Student: The target is a gamma carbonic anhydrase family protein from Thermoplasmata.

Target sequence: MWPQSFKTSFSFHPHESRRENLYISPTASVIGDVTLGSQCSIWEHAALRGDINTIEIGDGSNIQDCCVVHASPGHPVSIGKNVSVGHGAIVHGATVEDDCIIGINATVLDGAHIERGSIIAAGAVVVPGMHVPAHSLVAGVPGKVIREDEGMMKAITENAEIYRKLAERYLKGELE

Starting minibinder: HEMSEEEELEEMLIKNEFLNQALVVVASDGVDDEDIDELIERVEERAKKHPSDFYDFILDLLKDVRNS

Structure prediction before any mutation:
């Protein structure tokens, strides 16, 4: 017997979603148990599917065009504050702490843990269970830490601010 | 000189473009030194008009790849 919620029946359930300046593109799909913080933005054709496990995304984070956020049994998704998830990236069953960049077309897999202030370069694959220490730059397939640099924080926080400001303009209708 | 809202948006988008290009360069084996140098020149030109720790970081990444 299929549960009634086989949905056709999963729908967006933001536990605290009434926060200000939340932008969700009309072409994005946000399904199931997804919690979005304030000032988050979810862009064109992104898919966030909280059906198998939960997805939590902290304040001020952006999920860019064509991203996939999904989870596995035993591996929920937790994305912290001020995280930028680049165009076409996949975050699957992983923990991304505050103030990170997941580069364009990067893939972050089940059980990976990306500590604060880290950048995953474009197209990199963070393999299952990989632990990325704070302030790390990861590149390649499979991903390797190629640099540690606390100075990345300035670029990371400014990039997140860029997306918050862009989303704010979309919410006001200034860019349509 | 204060930037208009339109100029501010343009600057934000330029910064985002350069960051994305730099992260591709970091990830790639096959970007010719000449193409990296051209990107460095473009970022340096923009940084002269709009000095920023953001551009300083981008340049540091690109030059590190160039000199490895």
């Amino acid at each position: 017997m299929w549960p009634q919620s086989f949905k056709t029946s999963f729908s967006f359930h933001p536990h605290e979603s009434r926060r200000e300046n939340l932008y969700i593109s009309p072409t994005a799909s946000v399904i199931g148990d997804v919690t979005l913080g304030s000032q988050c933005s979810i862009w064109e054709h992104a898919a966030l599917r909280g059906d198998i496990n939960t997805i939590e995304i902290g304040d001020g984070s952006n999920i860019q065009d064509c991203c996939v956020v999904h989870a596995s049994p035993g591996h929920p998704v937790s994305i912290g504050k001020n995280v930028s998830v680049g165009h076409g990236a996949i975050v699957h069953g992983a923990t991304v702490e505050d103030d990170c960049i997941i580069g364009i077309n990067a893939t972050v897999l089940d059980g990976a843990h990306i500590e604060r202030g880290s950048i995953i370069a474009a197209g990199a694959v963070v393999v299952p269970g990989m632990h990325v220490p704070a302030h790390s730059l990861v590149a390649g397939v499979p991903g390797k830490v190629i640099r540690e640099d606390e100075g990345m924080m300035k670029a990371i926080t400014e990039n997140a601010e860029i997306y918050r400001k862009l989303a704010e303009r979309y919410l006001k209708g200034e860019l349509e | 000189h204060e930037m208009s809202e339109e100029e501010e948006l343009e600057e934000m988008l330029i910064k985002n473009e350069f960051l994305n290009q730099a992260l591709v360069v970091v990830a790639s084996d096959g970007v010719d030194d000449e193409d990296i140098d051209e990107l460095i020149e473009r970022v340096e030109e923009r940084a002269k008009k709009h000095p920023s720790d953001f551009y300083d970081f981008i340049l540091d990444l690109l030059k590190d790849v160039r000199n490895s």

Tutor: All structures and binding effects here are computed, not measured.

Student: What does the binder mutant N16L/L61W do?

Tutor: It underperforms the start in silico. Both swaps add hydrophobic surface, but neither design settles into a reliable pose, so contacts cannot explain the difference.

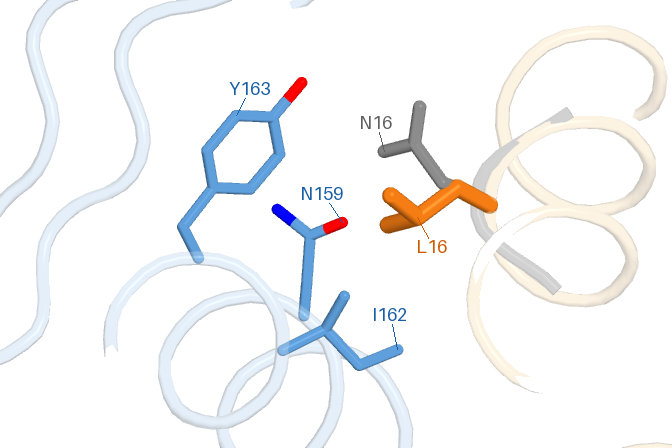
N16L near target Asn159, Ile162 and Tyr163, with the old side chain gray, the new one orange and target residues blue. The close-ups each come from a single predicted structure, whose polar contacts are dashed; some don't hold up in repeat predictions, and the text doesn't count them.

Student: How about D53E/F57V, in the binder's third helix?

Tutor: Predicted affinity is far higher, and this becomes the current lead. A credible pose emerges: Glu53 forms a salt bridge with target Lys154, and Val57 nestles against target Met152, Lys154 and Ala155. Valine may fit where a ring was too bulky, though neither swap is isolated.

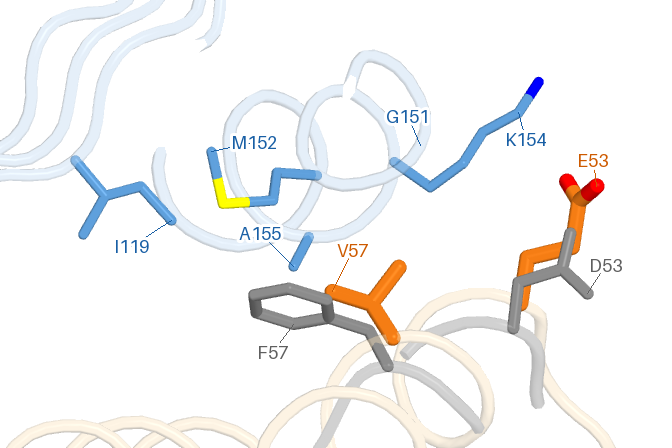
D53E/F57V beside target Met152, Lys154 and Ala155.

Student: And M12Q/N20D, in the first helix?

Tutor: Predicted binding is reduced. Met12 lies against target Ile162 and Lys165, whereas the more polar glutamine keeps only Ile162. Position 20 touches target Ile104 either way. Binder Glu8 also loses its salt bridge to target Arg169.

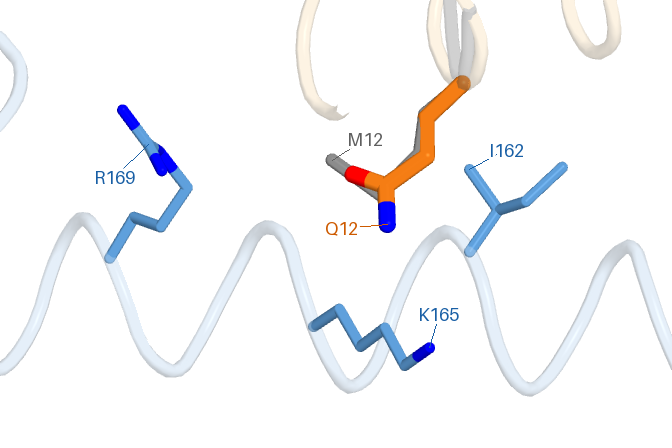
M12Q with target Ile162, Lys165 and Arg169.

Student: What happens with E53L/L61M?

Tutor: It is expected to reduce affinity sharply, and the pose becomes uncertain. Leucine cannot replace Glu53's charge pairing with target Lys154. Leu61 only grazes target Leu137, Arg147 and Met152, but its replacement could also contribute.

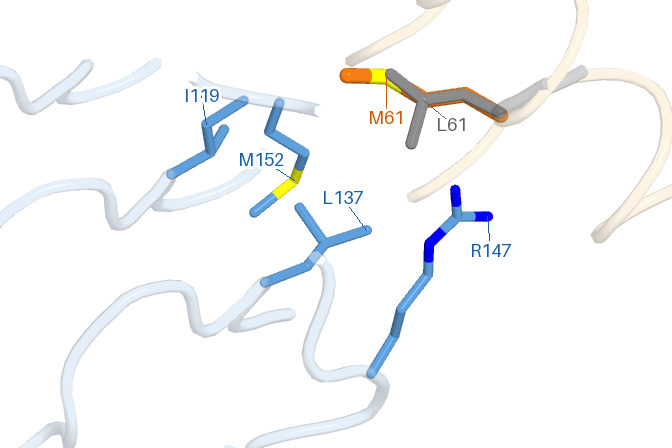
L61M near target Leu137, Arg147 and Met152.

Student: What about K15F/D64W?

Tutor: That pair is predicted to be very damaging, leaving no dependable pose. Lys15 pairs with target Glu158 while resting on Ile162, and Asp64 pairs with target Arg147. Aromatic rings can make neither salt bridge and may crowd both sites.

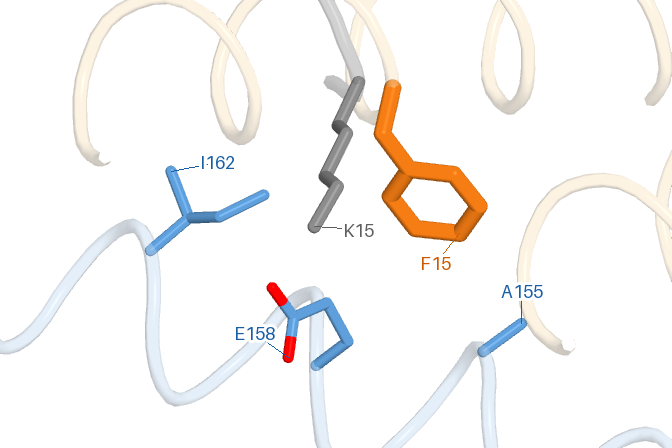
K15F beside target Glu158 and Ile162.

Student: How does L9I/L23F fare?

Tutor: It badly underperforms the current lead in silico, with no clear pose. Leu9 sits against target Arg169 and Leu175, and Leu23 against target Ile119. Both replacements are still hydrophobic, so shape may be the problem.

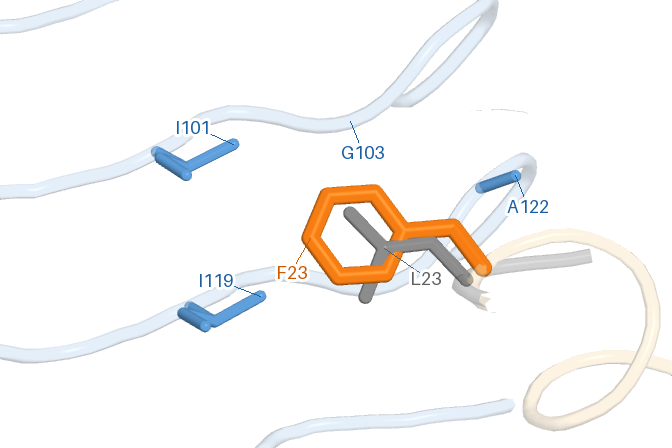
L23F among target Ile101, Ile119 and Ala122.

Student: Suppose the swaps are L23F/D64E?

Tutor: Predicted affinity is much lower, and the pose is again unresolved. Glutamate keeps the charge that Asp64 offers target Arg147. Suspicion therefore falls on the shared Phe23, perhaps too large beside target Ile119, although it never appears alone.

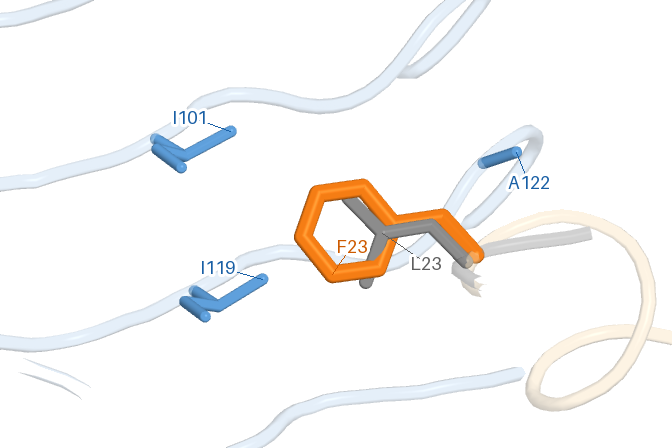
L23F next to target Ile101, Ile119 and Ala122.

Student: What of E5K/L61F?

Tutor: This mutant is expected to reduce affinity. Lys5 keeps the backbone hydrogen bond to target Arg169 and removes a like-charge encounter with target Glu174. Phe61 presses on target Ile119, Arg147 and Met152 more fully than leucine does, but binder Asp64 stops packing against Arg147. The ring may disturb its neighbor.

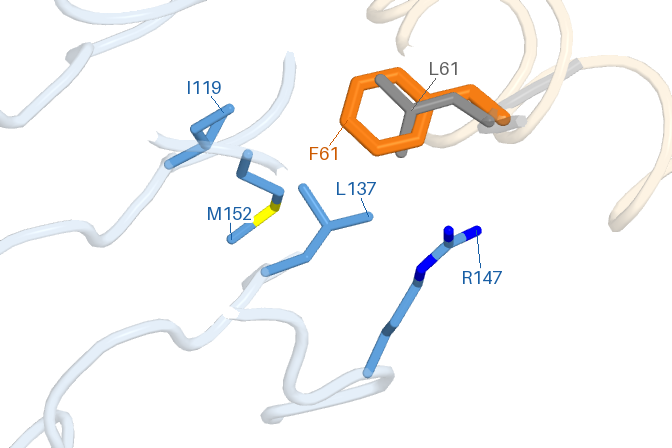
L61F with target Ile119, Leu137, Arg147 and Met152.

Student: And K15R/S52D?

Tutor: Predicted binding is greatly reduced, and no trustworthy pose remains. Arginine keeps Lys15's charge but may fit poorly by target Glu158 and Ile162. Ser52, in a binder loop, just brushes Glu158, so an aspartate there might be repelled.

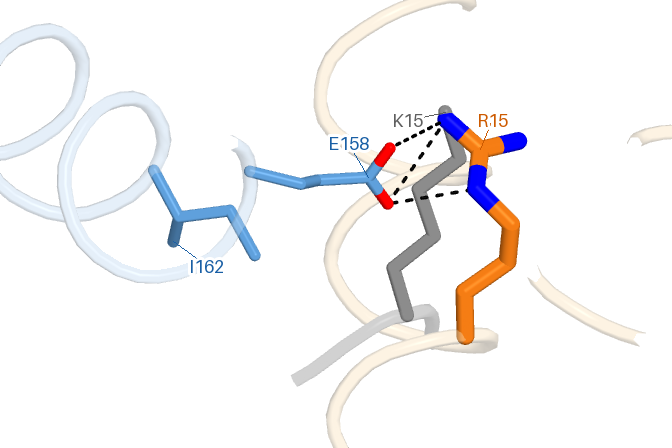
K15R near target Glu158 and Ile162.

Student: What does N16L/E41A do?

Tutor: It is predicted to be advantageous and becomes the current lead. Asn16's hydrogen bond to target Asn159 gives way to leucine packing against target Ile162 and Tyr163, although binder Glu8 loses a salt bridge to target Lys165. Position 41, in the second helix, makes no lasting contact, so hydrophobic burial at 16 is the likelier cause. The earlier N16L mutant had a different partner swap and an unsettled parent.

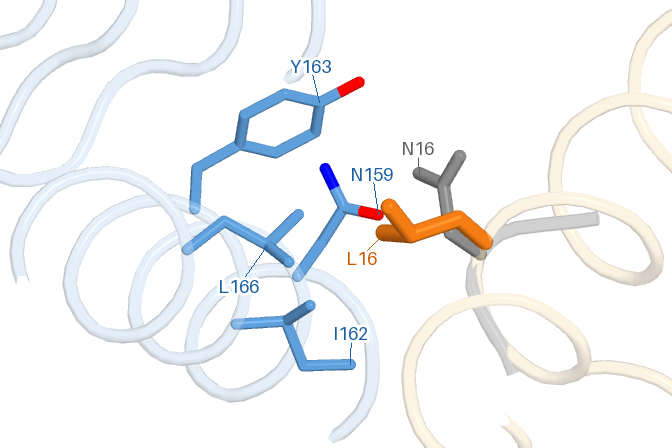
N16L among target Asn159, Ile162, Tyr163 and Leu166.

Student: How about I14L/L19M?

Tutor: Predicted affinity is higher, making this the current lead. Position 14 stays off the interface. Leu19 touches target Asn159, while the longer methionine reaches hydrophobic Ile101. Binder Leu23 gains a backbone hydrogen bond with target Ala122, and binder Val26 meets target Ala121. The helix seems better seated, even though binder Glu53 loses its salt bridge.

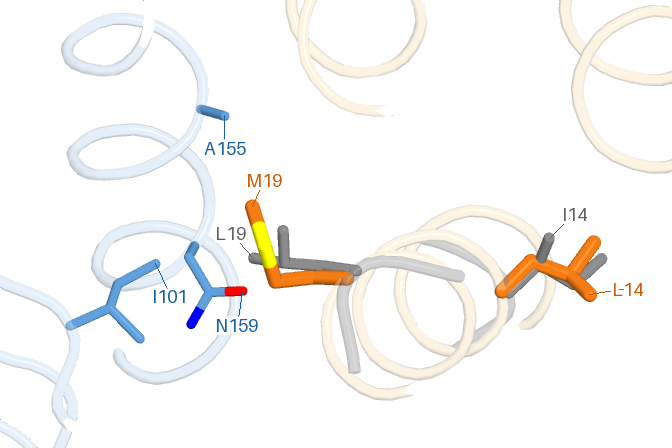
I14L/L19M, with target Ile101, Ala155 and Asn159.

Student: What does M12Q/N20D do on this background?

Tutor: Predicted binding is essentially unchanged, so the current lead stays. Gln12 again gives up target Lys165, while Asp20 rests on target Ile104, which Asn20 now only skims. These may offset each other; the same swaps can evidently matter differently in different backgrounds.

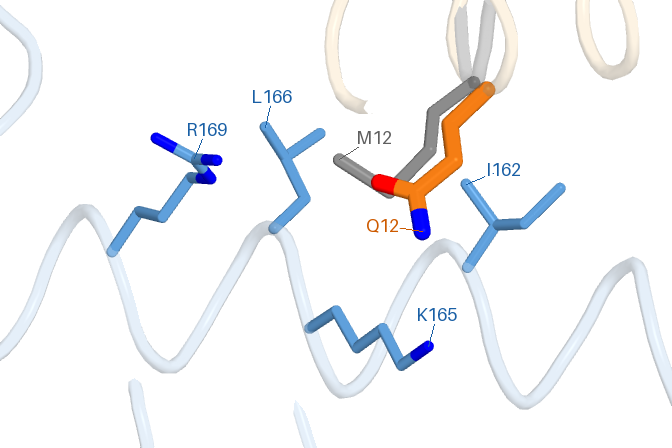
M12Q beside target Ile162, Lys165 and Leu166.

Student: And A27G/E34D/E53D?

Tutor: It outperforms in silico and takes over as the current lead. Asp53 restores the salt bridge to target Lys154. Ala27 leans on target Ala122, whereas glycine lightly touches Ala121, Ala122 and Ala139, perhaps allowing a closer fit. Position 34 has no stable contact. No swap can be credited alone, but the return to aspartate hints that Val57 drove the earlier gain.

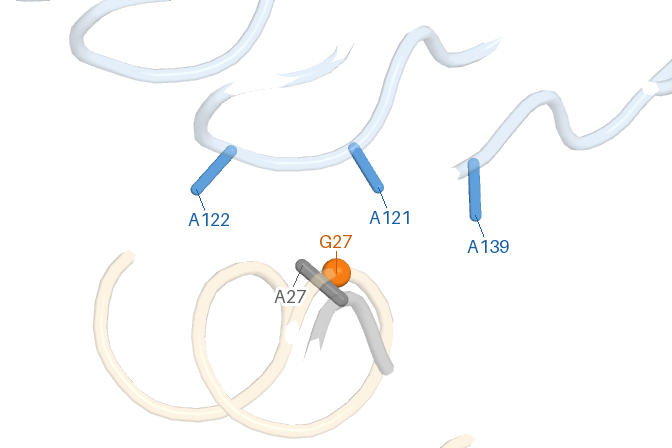
A27G facing target Ala121, Ala122 and Ala139.

Student: What happens with M12Y/F54T/V57I?

Tutor: The trio is predicted to be strongly damaging. Tyr12 keeps methionine's partners, and Ile57 adds target Gly151 and Lys154 to valine's. But Phe54 covers target Ala155, Glu158 and Asn159, where threonine offers only a hydrogen bond to Glu158. Losing that ring is a plausible cause. Binder Met19 also leaves target Ile101, and binder Asp64 stops packing against target Arg147.

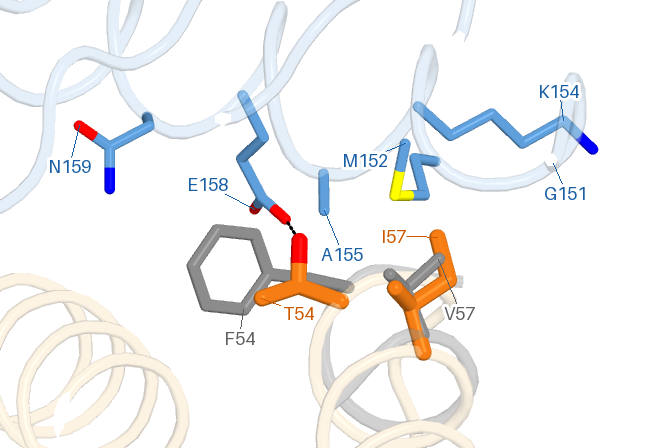
F54T/V57I along target Met152, Ala155, Glu158 and Asn159.

Student: How does M19Q/L61F fare?

Tutor: Predicted affinity is far lower. Polar Gln19 scarcely reaches target Ile101, where methionine packs. Phe61 again contacts target Ile119, Arg147 and Met152, and again Asp64's packing on Arg147 disappears. Binder Phe54 also loses target Asn159. Either swap could be responsible.

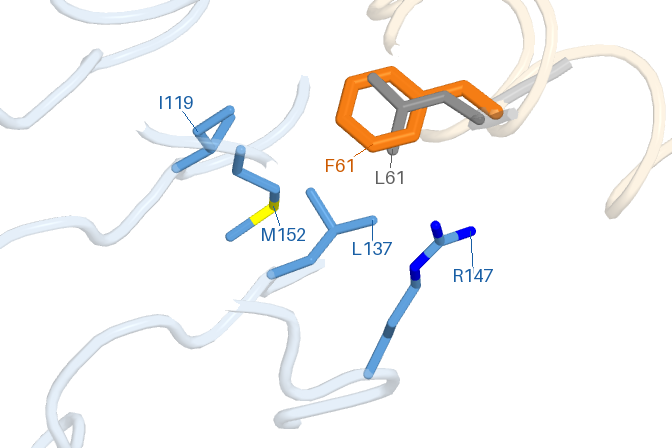
L61F among target Ile119, Arg147 and Met152.

Student: What about D60S/D64G?

Tutor: It is predicted to be tolerated, with no real gain, so it is not carried forward. Both salt bridges to target Arg147 vanish. Possibly in compensation, Ser60 makes a backbone hydrogen bond with Arg147, Asp60's repulsion from target Asp149 goes, and binder Leu61 settles against target Leu137.

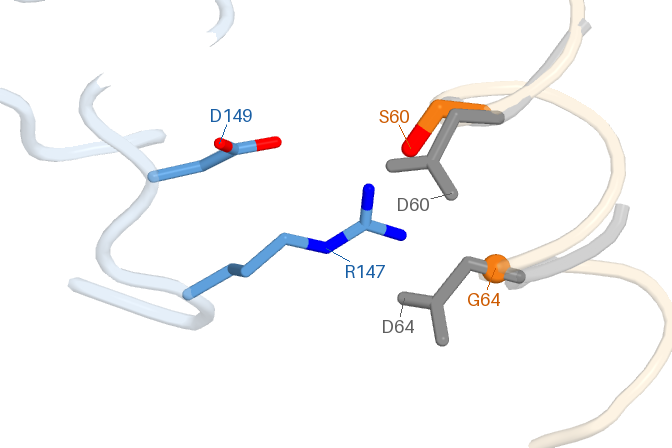
D60S/D64G beside target Arg147 and Asp149.

Student: And E5P/D64A?

Tutor: Predicted binding is about the same, and the current lead stands. Pro5 keeps the backbone hydrogen bond to target Arg169, which needs no glutamate side chain. Ala64 hardly contacts target Arg147, again suggesting that this salt bridge is dispensable.

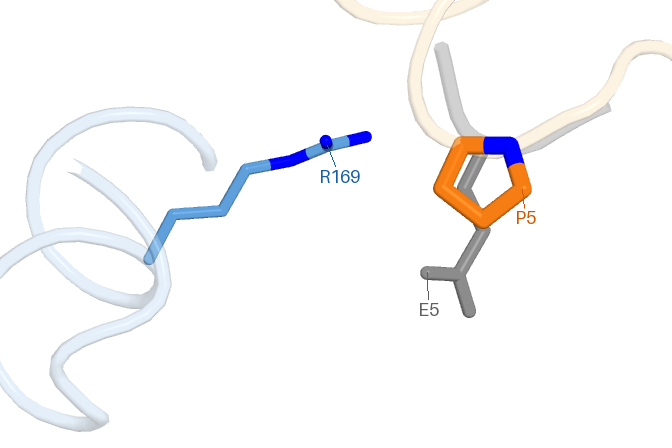
E5P next to target Arg169.

Student: What does E5G/M19R do?

Tutor: It is expected to reduce affinity substantially. Gly5 retains the backbone bond to target Arg169, though glycine may loosen the helix. Arg19 trades methionine's packing on target Ile101 for a hydrogen bond to Asn159. As with glutamine, a polar side chain seems ill suited here.

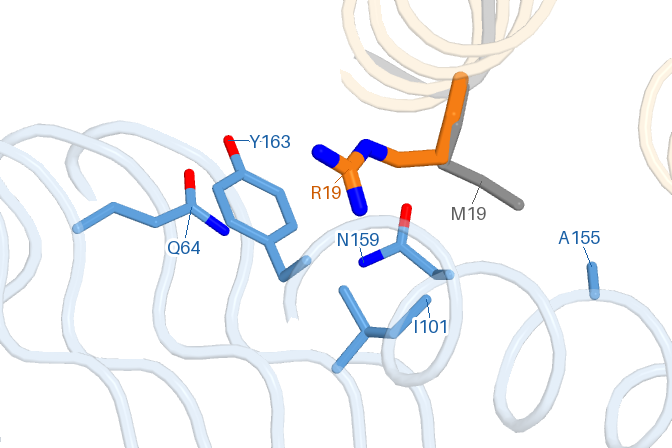
M19R near target Ile101, Asn159 and Tyr163.

Student: Which design is best overall?

Tutor: The A27G/E34D/E53D mutant, which far outperforms the start in silico and has a confidently modelled interface. Relative to the start, it carries I14L/N16L/L19M/A27G/E34D/E41A/F57V.

Final sequence: HEMSEEEELEEMLLKLEFMNQALVVVGSDGVDDDDIDELIARVEERAKKHPSDFYDVILDLLKDVRNS

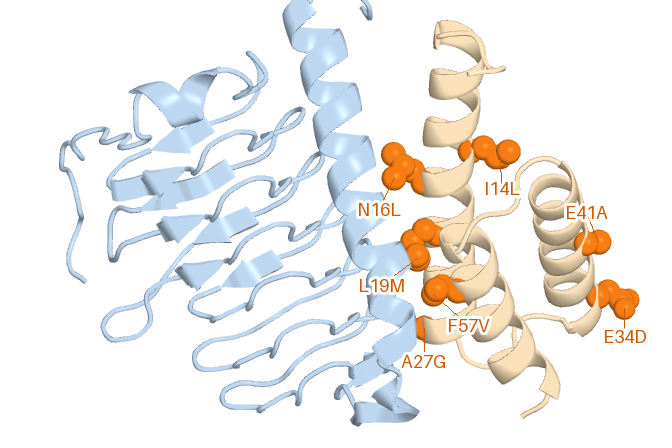
The whole final complex, with the target pale blue, the binder pale orange and side chains that differ from the start as orange spheres.

Student: So what does this target want from a binder?

Tutor: The predictions favor a hydrophobic face on the first helix: Leu9 against target Arg169 and Leu175, Met12 and Leu16 around target Ile162, Leu13 on target Leu166, Met19 reaching target Ile101, and Leu23 on target Ile119. Binder Val24, Val26 and a tiny Gly27 meet the target's Ala121 and Ala122 loop. On the third helix, they favor aromatic Phe54 and compact Val57 around target Ala155. Charges suit Lys15, opposite target Glu158, and an acid at 53, opposite target Lys154. Binder positions 5, 60 and 64 look more forgiving.

They disfavor polar residues at binder position 19, rings at 15, 23 or 61, and losing the ring at 54. Since the swaps always come in groups, each of these preferences is an inference.